The target was an EndoU nuclease domain-containing protein from Bacilli, or possibly one domain of it: MENWGKKASRAKVPKVEIPEQSLKHANVGDFTVNPSTGKVSKMKGGGHGQTNIDFLKENGFEVNIEKTYPNGVRTGNVPHHKTPSKRTGTGQSWFPENWTGKDIETAGQQIASQPNFSSAKNGEVIFGDYNGVRVGVIKTDGKIGTIFPDGTKQP

The starting binder was a 126-residue nanobody, numbered sequentially along the chain: EVQLVESGGGLVQPGGSLRLSCAASGRTFSRYNFAWFRQAPGQEREFVAGIYRVPDIKLYADSVRGRFTNSRDNSKNTLYLQMNSLRAEDTAVYYCAAWRKGLDSGSVYLDYSLYWGQGTLVTVSS

Backbone model:
Amino acid sequence: MENWGKKASRAKVPKVEIPEQSLKHANVGDFTVNPSTGKVSKMKGGGHGQTNIDFLKENGFEVNIEKTYPNGVRTGNVPHHKTPSKRTGTGQSWFPENWTGKDIETAGQQIASQPNFSSAKNGEVIFGDYNGVRVGVIKTDGKIGTIFPDGTKQP
Amino acid sequence: EVQLVESGGGLVQPGGSLRLSCAASGRTFSRYNFAWFRQAPGQEREFVAGIYRVPDIKLYADSVRGRFTNSRDNSKNTLYLQMNSLRAEDTAVYYCAAWRKGLDSGSVYLDYSLYWGQGTLVTVSS
């Protein structure tokens, strides 16, 4: 018996590549810039990593953490967000503080390897668990579009 | 204080490429955000691309996204703007600018700390 069968069994869970832009969106977020001054003006979307909070604070934006789940997932708001539902309450969610961009990437890859991701429609959210966190992945143009922690349900 | 010197401007054909450099003096390089701006004749100076220090976050104007790439070399205190697929509307004087990060009190009034280079001319013409 050839070793090909054993290699194939191990390789049947390949890593899904995530577009660099999607990873930056999920971790850091998207922003508008004042074209006359170069200053960051509003948050547009994404931004579920600690890097987002660090960037917002570095640029003088208010960040309100309203709830921290036992697993470290945080929810709250960003008053300078373009999306009204994220300006107050708990409309914004963040991964645990100790999660890096690599942790977010790996979580997204794991959720996207689930059978229901390949059959999902664009815009559909696929949920799964990674390292004790309930993670959502949104499919965009057949690929991972964004990766976020479920702000309404954690273990 | 920081002093900025741009270089690399010149005449280039439409569809061509050009790389601009901005040499920054002093040991304060790590304290500043940096950006490229441009000013065409009769127009106001406009943002092109920025590098924000936490941590090397890059933002671009919509008009250049996908064509221009900014970067920095911390060992040389130098910023670069790689400009590809150049168009006639990219003709302008390009400026490198630096400003301190936002105030520790949460106020973001960066204009009073903004430093400018002298500019380098880029002409895109057939």
């Amino acid at each position: 018996m050839e070793n090909w069968g054993k290699k194939a069994s191990r390789a049947k869970v390949p890593k899904v590549e995530i577009p660099e832009q999607s990873l930056k969106h999920a971790n850091v977020g998207d922003f508008t810039v004042n074209p006359s001054t170069g200053k960051v003006s509003k948050m547009k979307g994404g931004g579920h990593g600690q890097t987002n909070i660090d960037f917002l604070k570095e640029n003088g934006f208010e960040v309100n953490i309203e709830k921290t789940y036992p697993n470290g997932v945080r929810t709250g708001n960003v008053p300078h967000h373009k999306t009204p539902s994220k300006r107050t309450g708990t409309g914004q969610s963040w991964f645990p503080e100790n999660w890096t961009g690599k942790d977010i990437e790996t979580a997204g890859q794991q959720i996207a390897s689930q059978p229901n991701f390949s059959s999902a429609k664009n815009g559909e959210v696929i949920f799964g668990d990674y390292n004790g966190v309930r993670v959502g992945v949104i499919k965009t143009d057949g690929k991972i579009g964004t990766i976020f922690p479920d702000g309404t349900k954690q273990p | 204080e920081v002093q900025l010197v741009e270089s690399g401007g010149g005449l280039v054909q439409p569809g061509g490429s050009l790389r601009l450099s901005c040499a920054a003096s002093g040991r304060t390089f790590s304290r500043y955000n940096f950006a490229w701006f441009r000013q065409a004749p009769g127009q106001e100076r406009e943002f092109v691309a920025g590098i924000y220090r936490v941590p090397d976050i890059k933002l671009y104007a919509d008009s250049v996204r996908g064509r221009f790439t900014n970067s920095r070399d911390n060992s040389k205190n130098t910023l670069y703007l790689q400009m590809n697929s150049l168009r006639a509307e990219d003709t302008a004087v390009y400026y490198c600018a630096a400003w301190r990060k936002g105030l520790d009190s949460g106020s973001v009034y960066l204009d009073y700390s903004l430093y400018w280079g002298q500019g380098t001319l880029v002409t895109v013409s057939s």

The site on the target combined a loop from Pro35 to Val40, strand residues Phe31 and Val33, and helical positions including Val28, Thr51, Asp54, Phe55, Glu58 and Asn59. The binder began with framework residues Phe37 and Phe47 against the loop, CDR2 spanning strand, loop and helices, and CDR3 reaching target Gly38, Glu58 and Asn59.

All structures and changes in binding were computed, not measured. Each mutant was built on, and compared with, the best design so far, called the reference.

Under p.Tyr52Leu, predicted affinity for the target fell steeply. In CDR2, the binder's Tyr52 had hydrogen-bonded to the backbone of target Gly38 and packed against Val40 and Phe55. Leucine is shorter and has neither ring nor hydroxyl, so it probably could not link loop and helix in the same way. The mutant had no reliable binding pose.

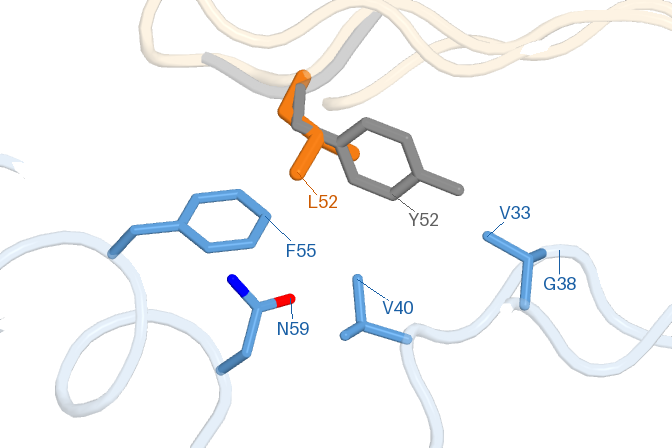
The p.Tyr52Leu mutant laid onto the reference pose near target Gly38, Val40 and Phe55, with the old side chain gray, the new one orange and target residues blue. In every panel, a dashed line is a polar contact in that particular model; the text follows the consensus of the predictions, so the two can differ.

With p.Asn33His, the model had the nanobody binding better. The original CDR1 asparagine made no consistent contact, whereas histidine just grazed target Glu58 and Asn59. A larger ring that is still polar may have suited this hydrophilic part of the helix, though such light contact was only a partial explanation. This mutant became the reference.

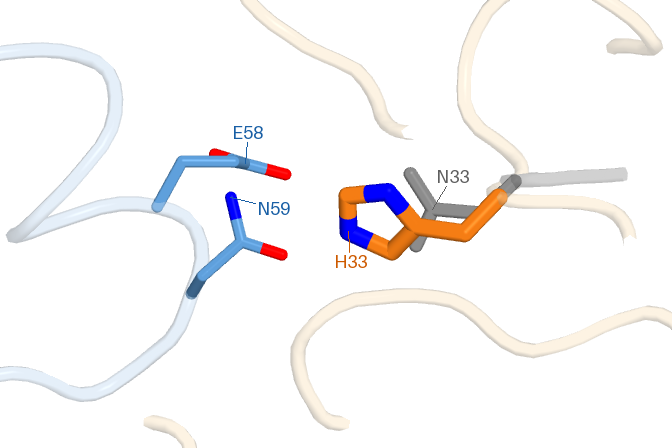
The p.Asn33His substitution beside target Glu58 and Asn59.

Engineered into the reference, p.Lys101Tyr loosened predicted binding. The CDR3 lysine had lain against target Glu58; tyrosine rested on Asn59 instead, and binder Val54 lost its contact with target Asp54. Removing a positive charge beside a glutamate could have been the cost, although the lysine had not formed a salt bridge.

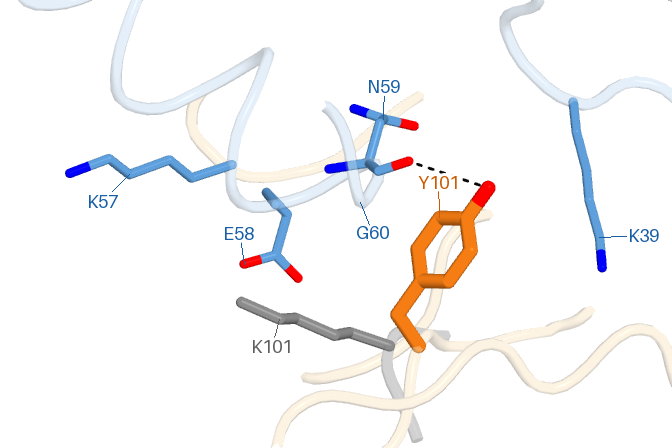
The p.Lys101Tyr substitution near target Lys57, Glu58 and Asn59.

Here p.Lys101Val lowered computed binding. Valine also traded target Glu58 for Asn59, and new packing elsewhere, of binder Phe37 on target Ser36 and binder Leu114 on target Thr37, did not compensate. Since both a large and a small neutral residue fared worse, bulk alone seemed an unlikely cause.

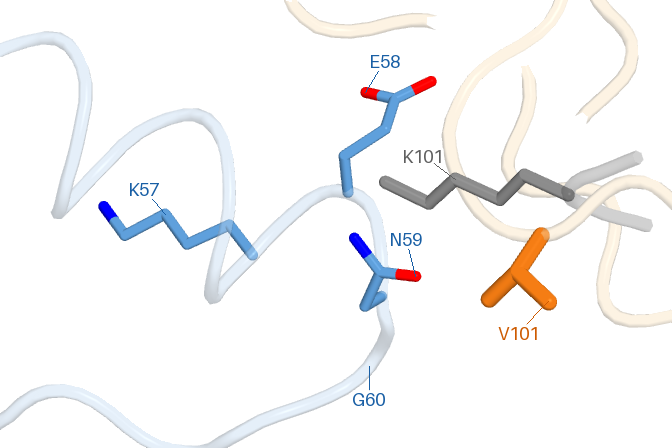
The p.Lys101Val substitution near target Lys57, Glu58 and Asn59.

Under p.Ile57Trp, modelled affinity dropped sharply. The CDR2 isoleucine had nestled against target Val28 and Phe55, a hydrophobic patch well matched to an aliphatic side chain. Tryptophan is hydrophobic too, but its rigid double ring was probably too large for the space, and no dependable pose emerged.

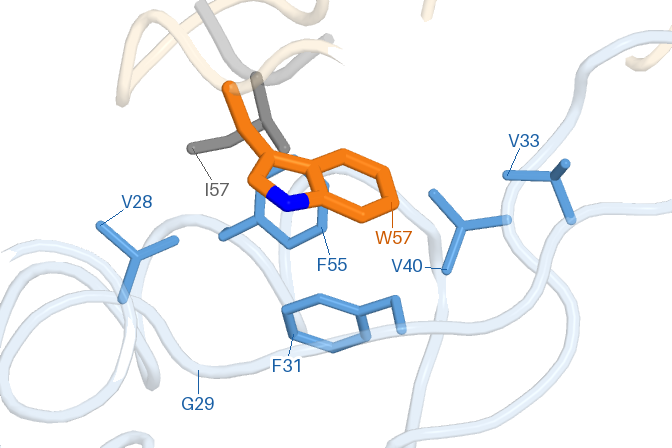
The p.Ile57Trp substitution among target Val28, Phe31, Val33 and Phe55.

As for the p.Tyr52Met mutant, it was predicted to bind far worse. In the current reference, binder Tyr52 touched target Val33, Gly38, Lys39, Val40 and Phe55 and retained its hydrogen bond to the Gly38 backbone. The methionine mutant could not be placed with confidence. As with leucine, hydrophobicity apparently could not stand in for a flat ring bearing a hydrogen-bond donor.

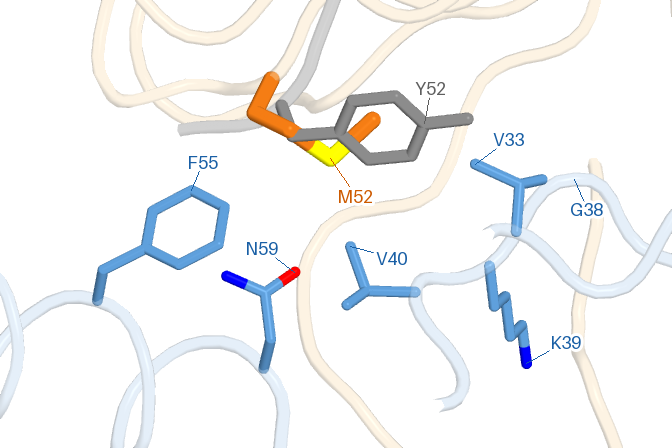
The p.Tyr52Met mutant laid onto the reference pose near target Val33, Gly38, Val40 and Phe55.

Introduced together, p.Asp56Ser and p.Trp99Tyr greatly loosened predicted binding. Binder Asp56 in CDR2 had no regular partner, while Trp99 in CDR3 had covered target Gly38 and Lys39. Glycine leaves the backbone open to a broad ring, so shrinking the tryptophan was the likelier cause. However, the pair gave no trustworthy pose, and neither substitution was tested alone.

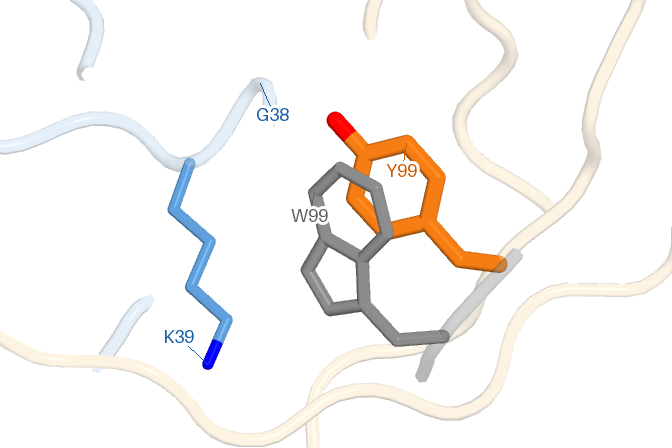
The p.Trp99Tyr substitution beside target Gly38 and Lys39.

Here p.Leu59Glu with p.Leu114Thr lowered computed binding severely. The binder's Leu59, in CDR2, had packed on target Val33, whereas Leu114 in CDR3 had no stable contact. Pressing a carboxylate against valine would cost hydration with no charge to offset it. That could explain why the mutant found no convincing pose, although a contribution from the threonine could not be excluded.

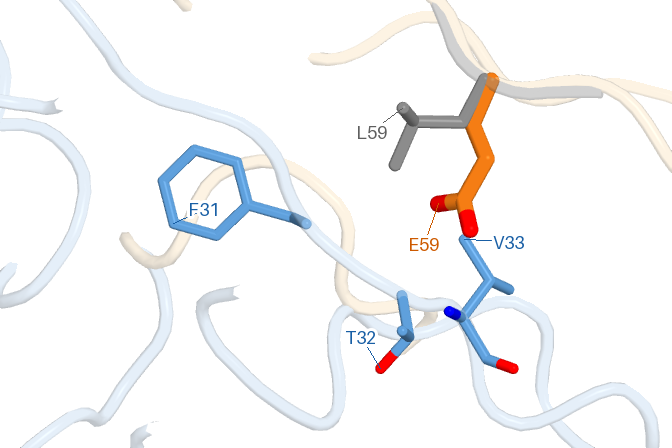
The p.Leu59Glu substitution, with the mutant laid onto the reference pose near target Phe31, Thr32 and Val33.

Under p.Tyr52Phe and p.Tyr112His, predicted affinity fell a long way, and the pose became uncertain. Phenylalanine kept the ring at binder position 52 but lacked the hydroxyl that could bond to the target's Gly38 backbone. This suggested that the hydroxyl mattered, without establishing it, because Tyr112 in CDR3, which had leaned on target Lys39, changed at the same time.

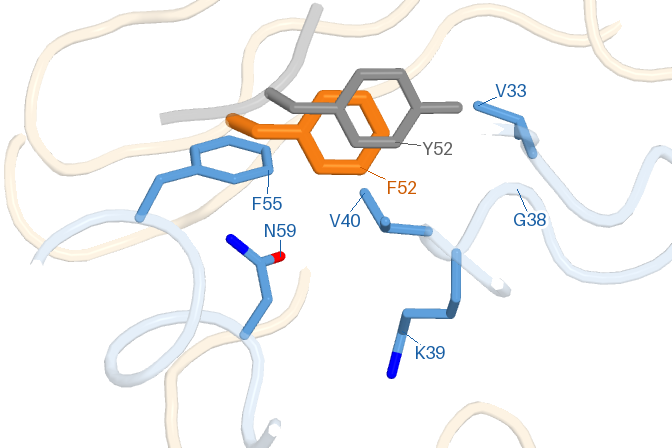
The p.Tyr52Phe substitution near target Gly38, Lys39, Val40 and Phe55.

In the case of p.Lys101Asn, the mutant was expected to bind worse. Asparagine replaced the lysine's packing on target Glu58 with a hydrogen bond to that residue's backbone. Staying in touch with the glutamate was therefore not enough. Like tyrosine and valine, asparagine lacked the long, flexible, positively charged side chain that seemed to suit this spot.

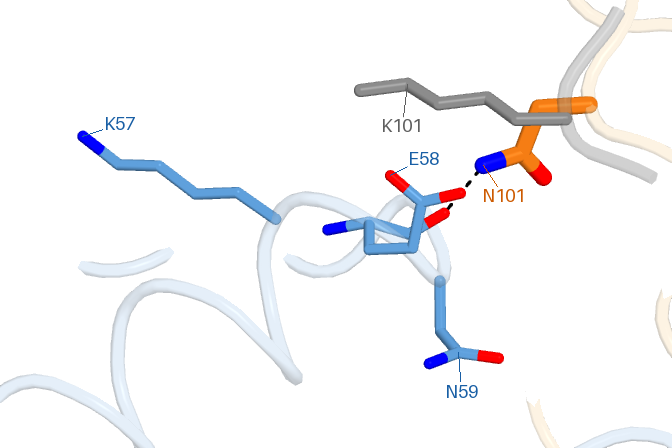
The p.Lys101Asn substitution near target Lys57, Glu58 and Asn59.

Built into the reference, p.Tyr52Leu and p.Arg53Gln weakened modelled binding drastically, leaving no credible pose. Binder Tyr52 had anchored the target loop, while its neighbor Arg53 only brushed target Phe55, Glu58 and Asn59 in this reference. The leucine alone had already caused a comparable predicted drop in the starting design, so little could be learned about the glutamine.

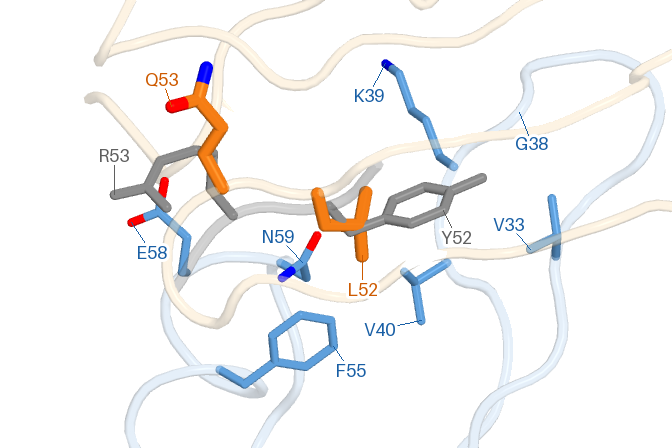
The p.Tyr52Leu and p.Arg53Gln mutant laid onto the reference pose near target Gly38, Phe55, Glu58 and Asn59.

Here p.Leu114Tyr raised predicted binding. Where the CDR3 leucine had made no lasting contact, tyrosine packed against target Thr37 and Lys39 and hydrogen-bonded to the Thr37 backbone. Its extra reach and polar tip probably let it grip the loop much as binder Tyr52 did. Although binder Val54 lost contact with target Asp54, this mutant became the reference, carrying His33 and Tyr114.

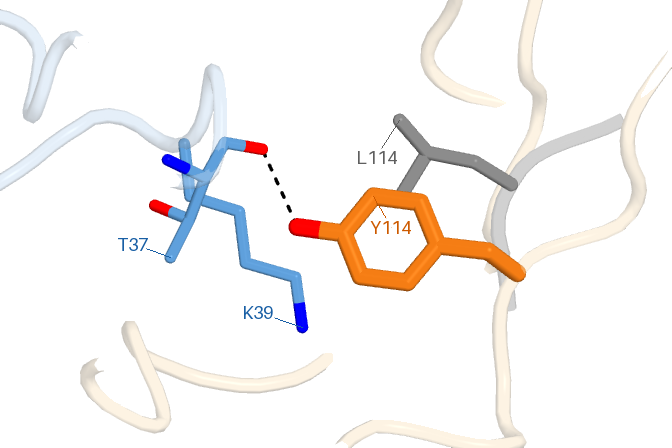
The p.Leu114Tyr substitution beside target Thr37 and Lys39.

Under p.Arg31Lys and p.Tyr112Thr, computed affinity went up. In CDR1, Arg31 had only skimmed target Glu58, and the lysine made no consistent contact. Binder Tyr112 no longer engaged the target in this reference, and neither did the threonine. The contacts did not explain the gain, nor could it be assigned to either substitution. Both were carried into the new reference.

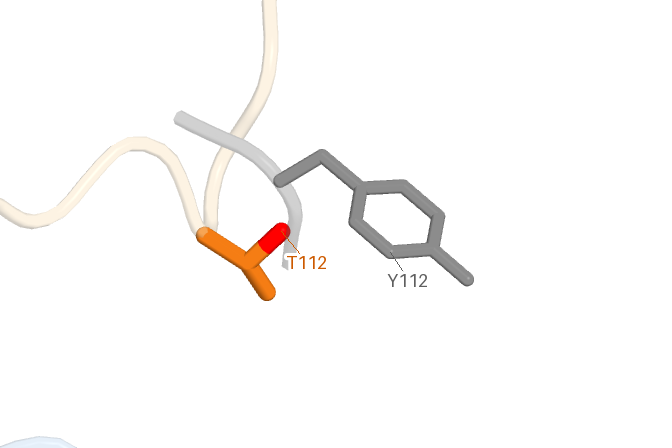
The p.Tyr112Thr substitution, with no target residue near enough to be drawn.

With p.Ile57Val and p.Lys101Val, the nanobody was predicted to bind worse. One methylene shorter than isoleucine, binder Val57 kept target Phe55 but no longer reached Val28. Binder Val101 touched both Glu58 and Asn59 on the target, yet lacked the lysine's charge. Because p.Lys101Val had been unfavorable alone, the cost of the shorter residue at 57 remained unclear.

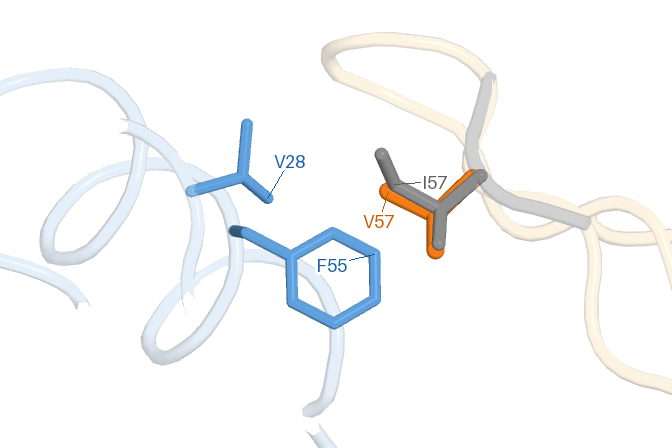
The p.Ile57Val substitution beside target Val28 and Phe55.

Engineered into CDR2 of the reference, p.Val54Ile and p.Pro55His roughly preserved predicted binding. Isoleucine packed on target Glu58 as valine had, and histidine kept the proline's contact with target Thr51 while adding a hydrogen bond to Asp54. Binder Lys58 also gained a backbone hydrogen bond to target Lys24, but binder Tyr52 lost its packing on target Gly38 and Lys39. Gains and losses may have cancelled, and the reference stayed unchanged.

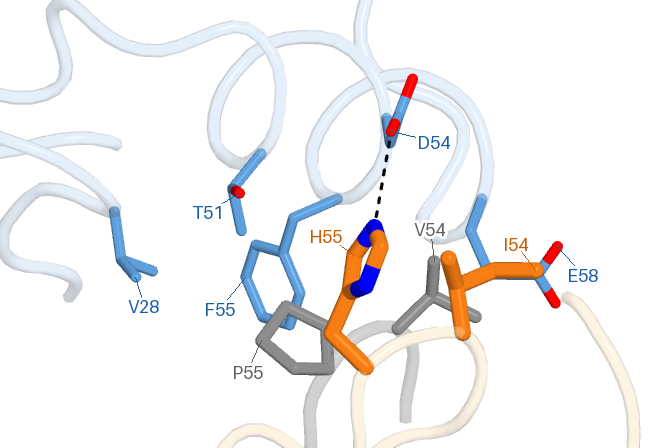
The p.Val54Ile and p.Pro55His substitutions near target Thr51, Asp54, Phe55 and Glu58.

Here p.Arg53Gly with p.Ser107Thr lowered modelled binding. In this reference binder Arg53 formed a salt bridge with target Glu58, which glycine scarcely touched; position 107 in CDR3 had no steady partner before or after. Other binder residues took up the helix: Lys101 formed a salt bridge with Glu58, Gly102 bonded to its backbone, and His33 hydrogen-bonded to Asn59. Meanwhile, binder Tyr52 lost packing on target Gly38 and Lys39, and binder Val54 left Glu58. Losing the arginine probably unsettled CDR2, though its effect was not isolated.

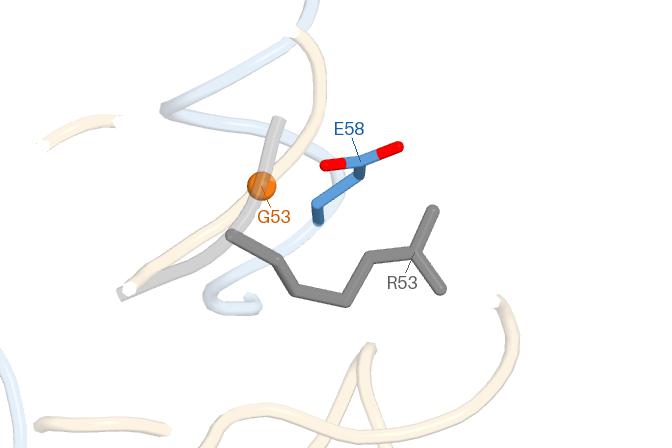
The p.Arg53Gly substitution beside target Glu58.

Under p.Arg53Gly and p.Lys101Val, predicted affinity went down. The salt bridge to target Glu58 again disappeared, and although the valine packed on that glutamate, it could offer no replacement charge. Binder Val54 also lost Glu58, and binder Tyr52 lost target Lys39. The result fitted a preference for positive charge here, but could not apportion the loss between the substitutions.

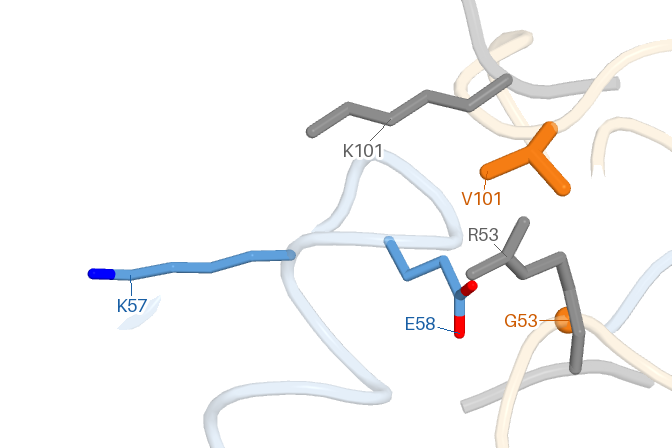
The p.Arg53Gly and p.Lys101Val substitutions near target Lys57 and Glu58.

The best design overall carried p.Arg31Lys, p.Asn33His, p.Tyr112Thr and p.Leu114Tyr. It was predicted to bind far better than the starting nanobody, with a confidently modelled interface.

Its sequence was: EVQLVESGGGLVQPGGSLRLSCAASGRTFSKYHFAWFRQAPGQEREFVAGIYRVPDIKLYADSVRGRFTNSRDNSKNTLYLQMNSLRAEDTAVYYCAAWRKGLDSGSVYLDTSYYWGQGTLVTVSS

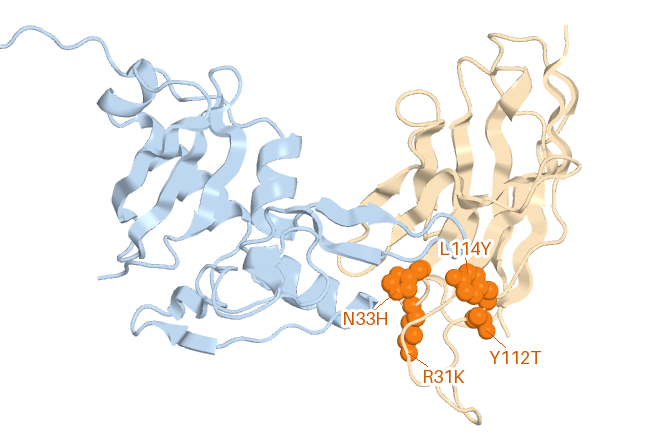
The final complex, with the target pale blue, the binder pale orange and side chains that differ from the start as orange spheres.

Taken together, the predictions favored aromatic side chains around the target's Pro35 to Val40 loop, especially tyrosines able to hydrogen-bond to its backbone. Binder Tyr52 served target Gly38 while also reaching Val33 and Phe55, and Tyr114 served Thr37. Binder Trp99 covered Gly38 and Lys39. Framework Phe37 and Phe47, never varied, completed the grip, with Phe47 making a backbone hydrogen bond to target Pro35.

The target's hydrophobic Val28, Val33 and Phe55 were best met by medium-sized aliphatic residues, the binder's Ile57 and Leu59. Around target Glu58, the models favored long, positively charged side chains, Arg53 for a salt bridge and Lys101 lying alongside, with His33 also packing there. Binder positions 54 and 55 appeared more tolerant.

The predictions argued against replacing Tyr52, putting a bulky ring at 57 or neutralizing Lys101. On the weaker evidence of paired substitutions, they also discouraged an acid at 59, a smaller ring at 99 and removal of Arg53. New hydrogen bonds did not by themselves improve computed binding, particularly when they came with a loss of Tyr52's packing on the target loop.